# Fitting a minibinder to the loops of a bacterial dioxygenase

How does a small protein grip a surface made of loops? This site on a bacterial dioxygenase mixes aromatic rings, polar and charged side chains, and exposed backbone. Any polar group that a binder covers gives up its water and needs a new partner.

The target sequence is: MTNSPRHHADEVHEHDRGLSHDLKSMLSRRRALFVFGAAGATALAACSTAGSTASSTTSAADASSTTADAAATGTCVAAAPQETAGPYPGDGSNGPNVLVESGIVRQDIRSSFGSYSGTAEGVATTIELTLQDLTKDCAAGEGMAVYLWHCDRDGEYSLYGQGITEQNYLRGVQVADSTGTVSFTSIFPACYSGRWPHIHFEVFDSLESAVAGEDARLTSQIAVPQDACTTVFAYDSGYANSVRNLSQVSLDSDNVFGDGWDAELATVSGAPASGMTISITVGVAEKSANTQSAPSGPGGGGGQPPMGAPSR

The starting 65-residue minibinder is: GLNVDKKNVKIVLAEPNYAFQYFPKTDQYAVMFFDGKLVSYEDVKDDLSPENYERVKKAYEKHRQ

Predicted structure:
């Protein structure tokens, strides 16, 4: 029983394996992480022995206590790349600075705070980031601060967009817990023209750094998976423009994600009626190691024109 | 090229992937693109589609009045 003959069997059930494989891959990523954190190496060894079925009878999973050690240390994710904050960061680098406003440290970002009182409407969505500090051997990024922002259901950014310059919703700061995790209660972001659906964030070494207006250690974006976008935009008619805009973009063509998105693509669970959860593990390298390719010329990002316009 | 105070800016036009901005301290106009690059209004024409340049030009003329 060799890998070669049984790969043919996998191909025979491509349709069922395709869909079932995608579901198992999502569950396996969640279960594999838990299994790595618990004693799941035993289950992997058993499956490998059965799946390898004698072709891997000397399978590495059977061979070693080092398998358990490698599983424990093999959970580092790739470094998240530096990506543009865009023109609307609200962090003082372009006009308004929400990071110095009392009330910015909050989990629920759907409502404005302070002097403003608007509420962003949309499909309820929890956004979770789990930080690994790659400068500390992928240790949980406990104590790091995350500033997160994204566009509303209409594709507009608070503090800047027409009609919402006096709103600060969909912006917030959280401090990572002992597992390196932050969580935000928000809405699903729209797909505005010319960009793949995304969420902006900045990572700071501490809350004090974030609110002092210091430079972020990491500035990047989260790509939202296509299936989740399609499902949400079809469910809530307030995203009708997002349906059209999504049909005109792809991850490959996006001027931020187009050179690769493996480190930026979230996973999504839930349903629009009960609420979505967008989850990502973010590898935070040292600031100098996160150098992105310099864009050429005005308009930035690999020469792609801004704003859906063909040339600009 | 631009010597501007990015902390003291008026957003004249906020489009999804670019912002047309006025800097009162130096009386300058510029477009900030999605990648954070600033291009002065005087230099930006060929960096925008004709449609977007017309939007920016109209916003300039209105704000300047």
């Amino acid at each position: 029983m060799t890998n070669s003959p049984r790969h043919h069997a996998d191909e025979v059930h491509e349709h069922d394996r395709g869909l079932s494989h995608d579901l198992k891959s999502m569950l396996s990523r969640r279960r594999a992480l838990f299994v790595f954190g618990a004693a799941g190496a035993t289950a992997l060894a058993a499956c490998s022995t059965a799946g390898s079925t004698a072709s891997s009878t000397t399978s590495a999973a059977d061979a070693s206590s080092t398998t358990a050690d490698a599983a424990a240390t093999g959970t580092c994710v790739a470094a998240a790349p530096q990506e543009t904050a865009g023109p609307y960061p609200g962090d003082g680098s372009n006009g308004p600075n929400v990071l110095v406003e009392s009330g910015i440290v909050r989990q629920d970002i759907r409502s404005s705070f302070g002097s403003y009182s608007g509420t962003a409407e949309g499909v309820a969505t929890t956004i979770e980031l789990t930080l690994q500090d790659l400068t500390k051997d992928c240790a949980a990024g406990e104590g790091m601060a995350v500033y997160l922002w994204h566009c509303d259901r209409d594709g507009e950014y608070s503090l800047y967009g027409q009609g919402i310059t006096e709103q600060n919703y969909l912006r917030g700061v959280q401090v990572a817990d002992s597992t390196g995790t932050v969580s935000f209660t928000s809405i699903f972001p729209a797909c505005y023209s010319g960009r793949w659906p995304h969420i902006h964030f900045e990572v700071f070494d501490s809350l004090e750094s974030a609110v002092a207006g210091e430079d972020a250690r990491l500035t990047s974006q989260i790509a939202v998976p296509q299936d989740a976008c399609t499902t949400v935009f079809a469910y809530d008619s307030g995203y009708a423009n997002s349906v059209r805009n999504l049909s005109q973009v792809s991850l490959d063509s996006d001027n931020v994600f187009g050179d690769g998105w493996d480190a930026e693509l979230a996973t999504v669970s839930g349903a629009p009626a009960s609420g979505m959860t967008i989850s990502i593990t973010v590898g935070v390298a040292e600031k100098s190691a996160n150098t992105q390719s310099a864009p050429s010329g005005p308009g930035g990002g690999g020469g792609q024109p801004p704003m859906g316009a063909p040339s600009r | 090229g631009l010597n501007v105070d990015k902390k003291n800016v008026k957003i004249v036009l906020a489009e999804p992937n670019y912002a047309f901005q006025y800097f009162p301290k130096t009386d300058q106009y510029a477009v900030m693109f999605f990648d954070g690059k600033l291009v002065s209004y005087e230099d930006v024409k060929d960096d925008l589609s004709p449609e977007n340049y017309e939007r920016v030009k109209k916003a300039y003329e209105k704000h300047r009045q």

All structures and binding effects described here are computed, with none measured at the bench. Each mutant is compared with the baseline, the best design up to that point.

## 1. F to I at position 34

The binder's loop residue F34 rests against target T84 and N255, and makes backbone hydrogen bonds to T84 and G86. What is isoleucine here likely to do to binding?

Result: Likely diminish it greatly. The model finds no reliable placement for this mutant. Isoleucine branches close to the backbone, which may disturb the loop's hydrogen bonds.

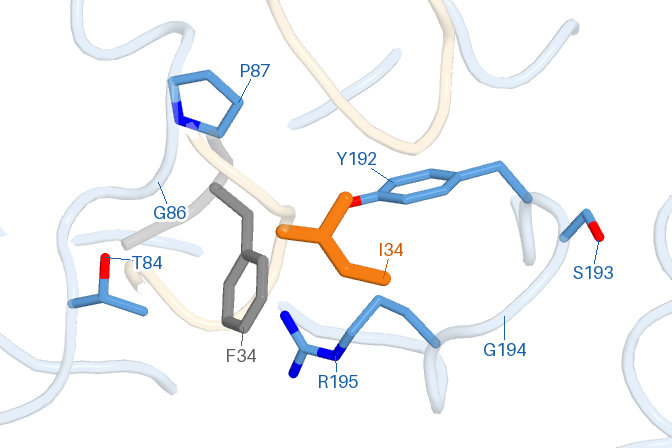
F to I at position 34, with the old side chain gray, the new one orange, and target residues including T84, G86 and Y192 blue. Dashes in these pictures mark polar contacts in a single prediction; the text counts only contacts that most of the models share.

## 2. F to E at position 34

The same phenylalanine, beside target T84, G86 and N255, now becomes negatively charged. In the model, does glutamate tighten or loosen the complex?

Result: It tightens the modelled complex, and E34 enters the baseline. It keeps the backbone bond to target T84, hydrogen-bonds to Y192 and forms a salt bridge with R195. The binder shifts, losing the bond to target G86 and the one from its own N17 to target S193. Pairing a carboxylate with a hydroxyl and a positive charge probably outweighs these losses.

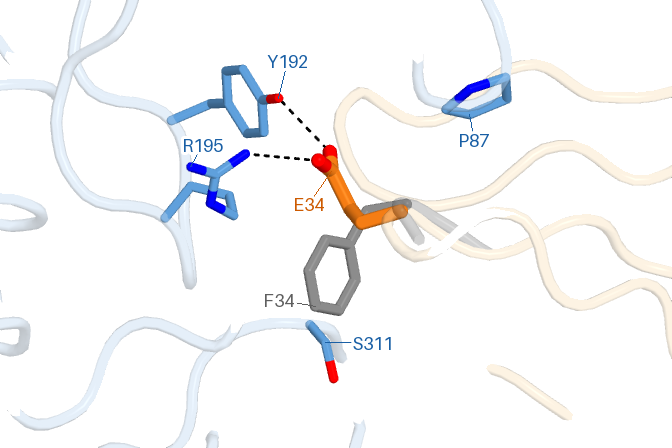
F to E at position 34 near target Y192 and R195, with the old binder overlaid on the new pose.

## 3. I to F at position 11

I11, in the binder's first strand, leans on target Y160. What is the binding verdict on phenylalanine?

Result: Favorable, with stronger predicted binding, so F11 is kept. The pose adjusts, and the ring reaches target Y88 and N94 as well as Y160. A broad, flat side chain seems to suit this tyrosine-lined patch.

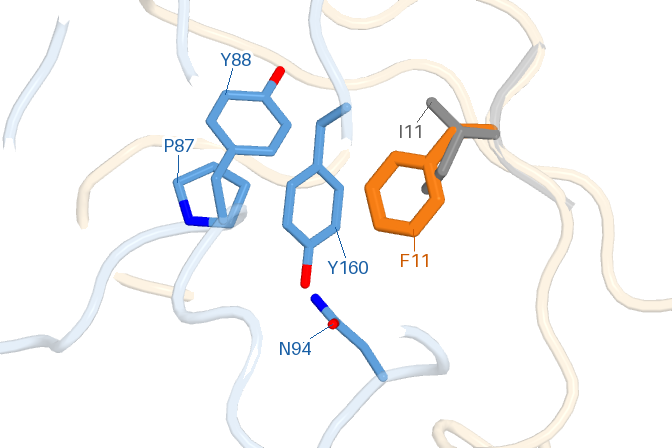
I to F at position 11 near target Y88, N94 and Y160, with the old binder overlaid on the new pose.

## 4. F to P at position 11, D to K at position 47

Binder F11 contacts target Y88, N94 and Y160, while D47, in the binder's first helix, grazes target A309 and P310. What are proline and lysine likely to do?

Result: Likely weaken binding sharply, with no dependable pose. Proline removes both the aromatic ring and a strand's backbone NH, making it the natural suspect, but the charge reversal may contribute.

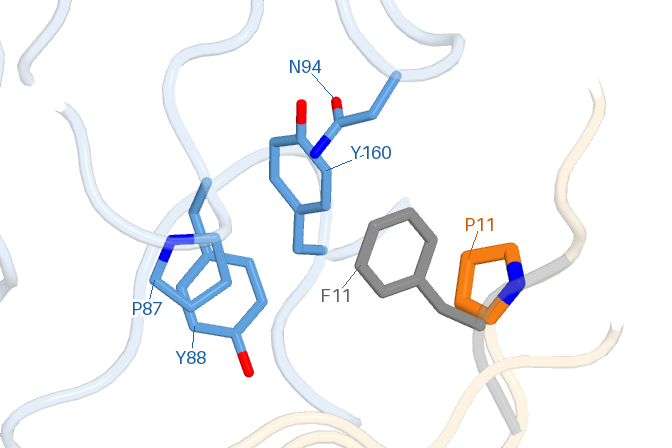
F to P at position 11, overlaid on the earlier pose near target Y88, N94 and Y160.

## 5. K to F at position 7

The binder's loop residue K7 brushes the target from G92 to G95. Does phenylalanine tighten or loosen the modelled complex?

Result: It loosens it considerably. F7 settles against target S93 and the binder moves. This small, polar stretch probably offers a large hydrophobic ring little.

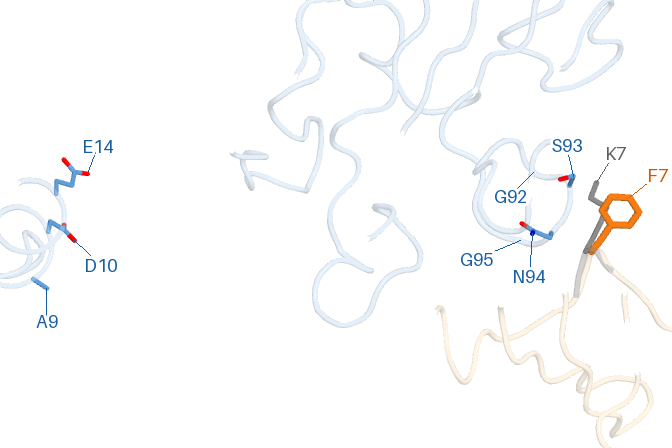
K to F at position 7, with target G92, S93, N94 and G95.

## 6. K to N at position 6, N to L at position 17

In this baseline, binder K6 only skims target T2, S93 and N94, while binder N17 lies against target Y192. What is the verdict on these loop substitutions?

Result: Unfavorable, with much weaker predicted binding. No convincing complex emerges, and the two effects cannot be separated.

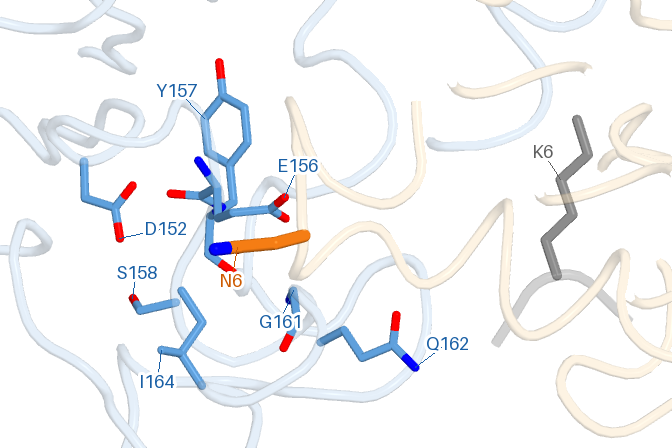
K to N at position 6, overlaid on the earlier pose, with target E156, Y157 and G161.

## 7. E to D at position 42, D to H at position 47

Both positions lie in the binder's first helix. E42 has no lasting target contact, and D47 lightly meets target A309 and P310. What is this pair likely to do?

Result: Likely enhance binding, and both substitutions join the baseline. The pose shifts, yet neither new residue holds a steady contact with the target. The contacts do not explain the gain, and neither substitution can take sole credit.

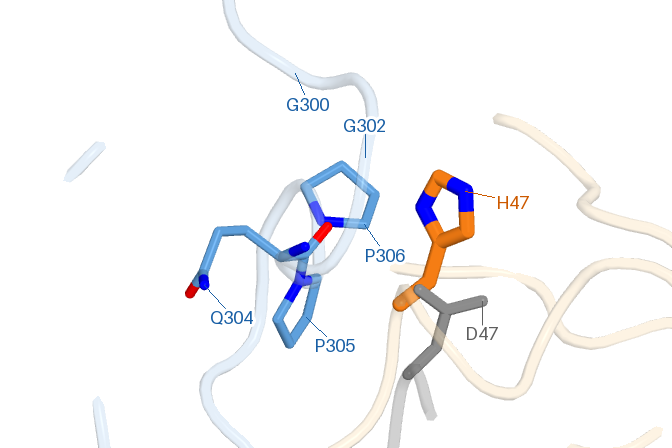
D to H at position 47, with target Q304, P305 and P306.

## 8. A to I at position 14

A14, in the binder's first strand, nestles against target Y88 and Y160. In the model, does isoleucine tighten or loosen the complex?

Result: It loosens the modelled complex severely, leaving no trustworthy pose. There may be room beside these tyrosines for little more than a methyl group.

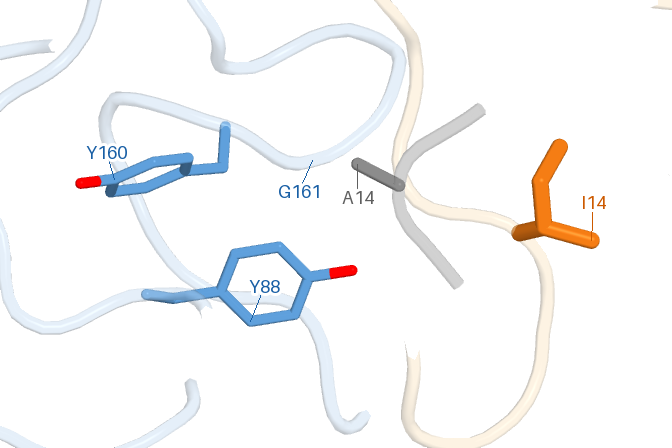
A to I at position 14, overlaid on the earlier pose near target Y88, Y160 and G161.

## 9. N to S at position 17

The binder's loop residue N17 touches target Y192. What is the verdict on the shorter serine?

Result: Unfavorable, with weaker predicted binding. S17 still touches Y192, but the binder shifts. Its V9 gains contact with target N94 while its Q21 and M32 lose theirs, and its K6 loses a backbone bond to target G95. The cost seems to arise at these other positions.

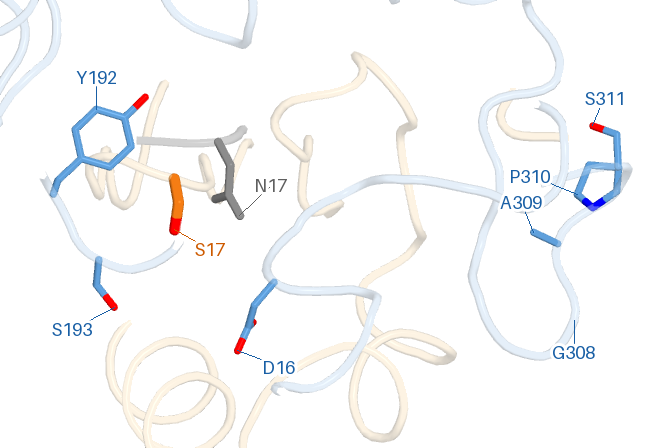
N to S at position 17, with target Y192 and S193.

## 10. D to V at position 35, G to T at position 36

Binder D35, in a loop, and G36, starting the fourth strand, make only glancing contact with target T84. What are valine and threonine likely to do?

Result: Likely diminish binding greatly, and the binder's placement becomes uncertain. Two branched side chains may distort the turn beside its E34, though either substitution could be responsible.

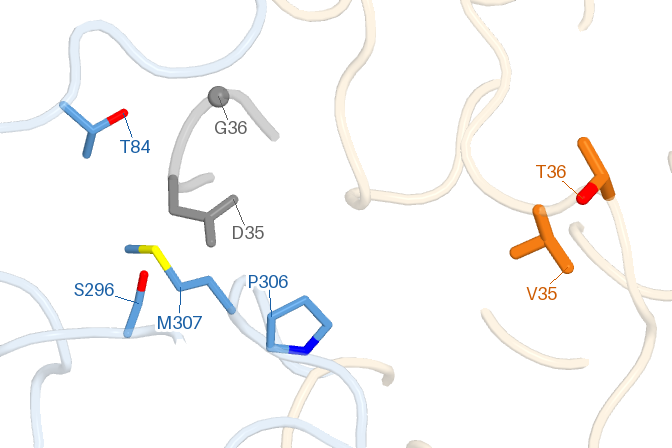
D to V at position 35 and G to T at position 36, overlaid on the earlier pose near target T84.

## 11. K to L at position 6

In the current baseline, the binder's loop residue K6 hydrogen-bonds to target G95, backbone to backbone. Does leucine tighten or loosen the modelled complex?

Result: It loosens it markedly. In the shifted pose, L6 merely grazes target S93 and N94. Binder K7 and V9 gain contacts with those two residues, but the G95 bond disappears, and binder Q21 and M32 let go of N94. A side chain can apparently influence a bond made by its backbone.

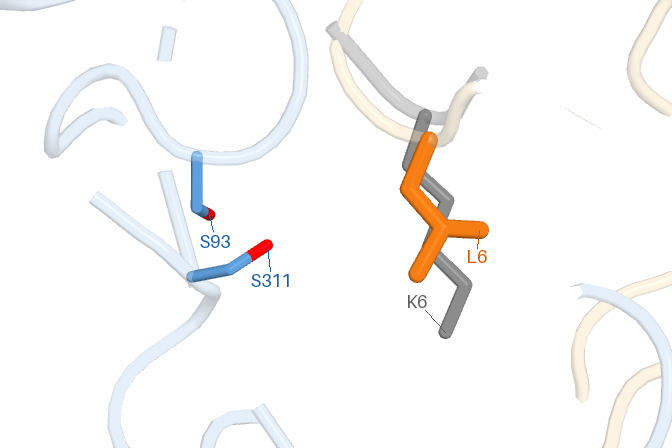
K to L at position 6 near target S93, with the old binder overlaid on the new pose.

## 12. V to L at position 9, A to I at position 14

The binder's loop residue V9 brushes target N94 and G95, and its A14 sits against target Y88 and Y160. What is the verdict on enlarging both?

Result: Unfavorable, with far weaker predicted binding and no reliable pose. Isoleucine at 14 does this alone, so the effect of L9 remains unknown.

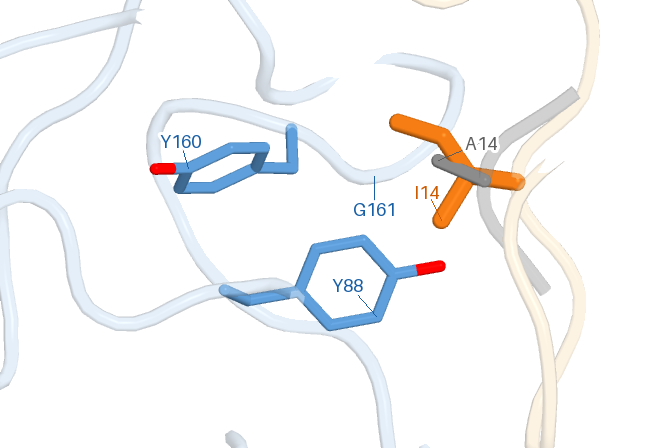
A to I at position 14 in the double mutant, overlaid on the earlier pose near target Y88 and Y160.

## 13. A to F at position 14, Y to F at position 18

Binder A14 meets target Y88 and Y160, while Y18, in the binder's second strand, makes a backbone hydrogen bond to Y88. What are two phenylalanines likely to do?

Result: Likely reduce binding steeply, with no credible complex. Crowding at 14 would fit the isoleucine result, although losing the hydroxyl at 18 may also matter.

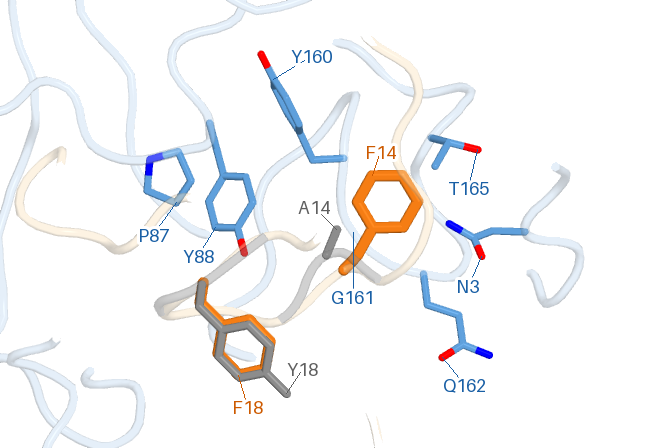
A to F at position 14 and Y to F at position 18, with target P87, Y88 and Y160.

## 14. F to Y at position 11, E to K at position 34

Binder F11 contacts target Y88, N94 and Y160, and binder E34 bonds with target T84, Y192 and R195. Do tyrosine and lysine tighten or loosen the modelled complex?

Result: They loosen it drastically, and the pose is unresolved. Lysine probably replaces attraction to R195 with repulsion, but the added hydroxyl at 11 is not tested separately.

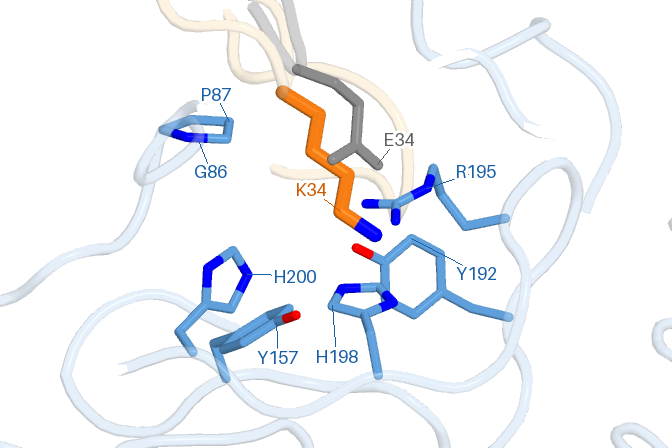
E to K at position 34, overlaid on the earlier pose near target Y192 and R195.

## What this target wants

The best design combines I to F at position 11, F to E at 34, E to D at 42 and D to H at 47. It is predicted to bind far better than the start, through a confidently modelled interface.

Its sequence is: GLNVDKKNVKFVLAEPNYAFQYFPKTDQYAVMFEDGKLVSYDDVKDHLSPENYERVKKAYEKHRQ

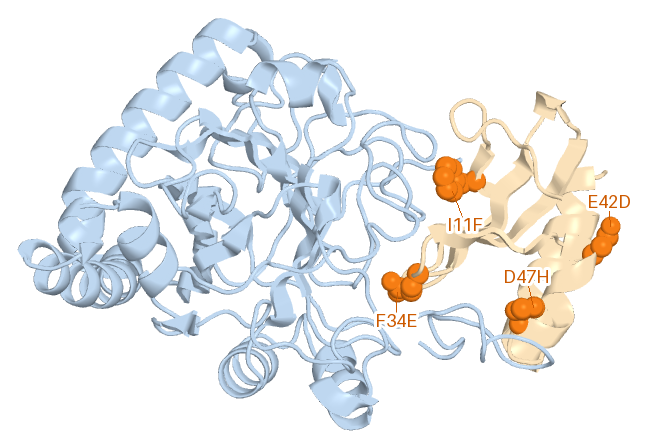
The final complex, with the target pale blue, the binder pale orange, and side chains that differ from the start as orange spheres.

The predictions favor phenylalanine at binder position 11 and a small alanine at 14 against target Y88 and Y160, plus glutamate at 34 to pair with target Y192 and R195. Binder E15, Y18 and A19 further hold target Y88, while binder P16 and N17 meet Y192. Along the target's N94 and G95 loop, the model favors keeping binder K6, Q21 and M32. Binder D42 and H47 help as a pair, for unclear reasons.

The predictions argue against bulk at 14, isoleucine at 34, serine at 17, and hydrophobic replacements for the lysines at 6 and 7. Proline at 11, a positive charge at 34, and branched residues at 35 and 36 also look risky, though that evidence comes only from double mutants.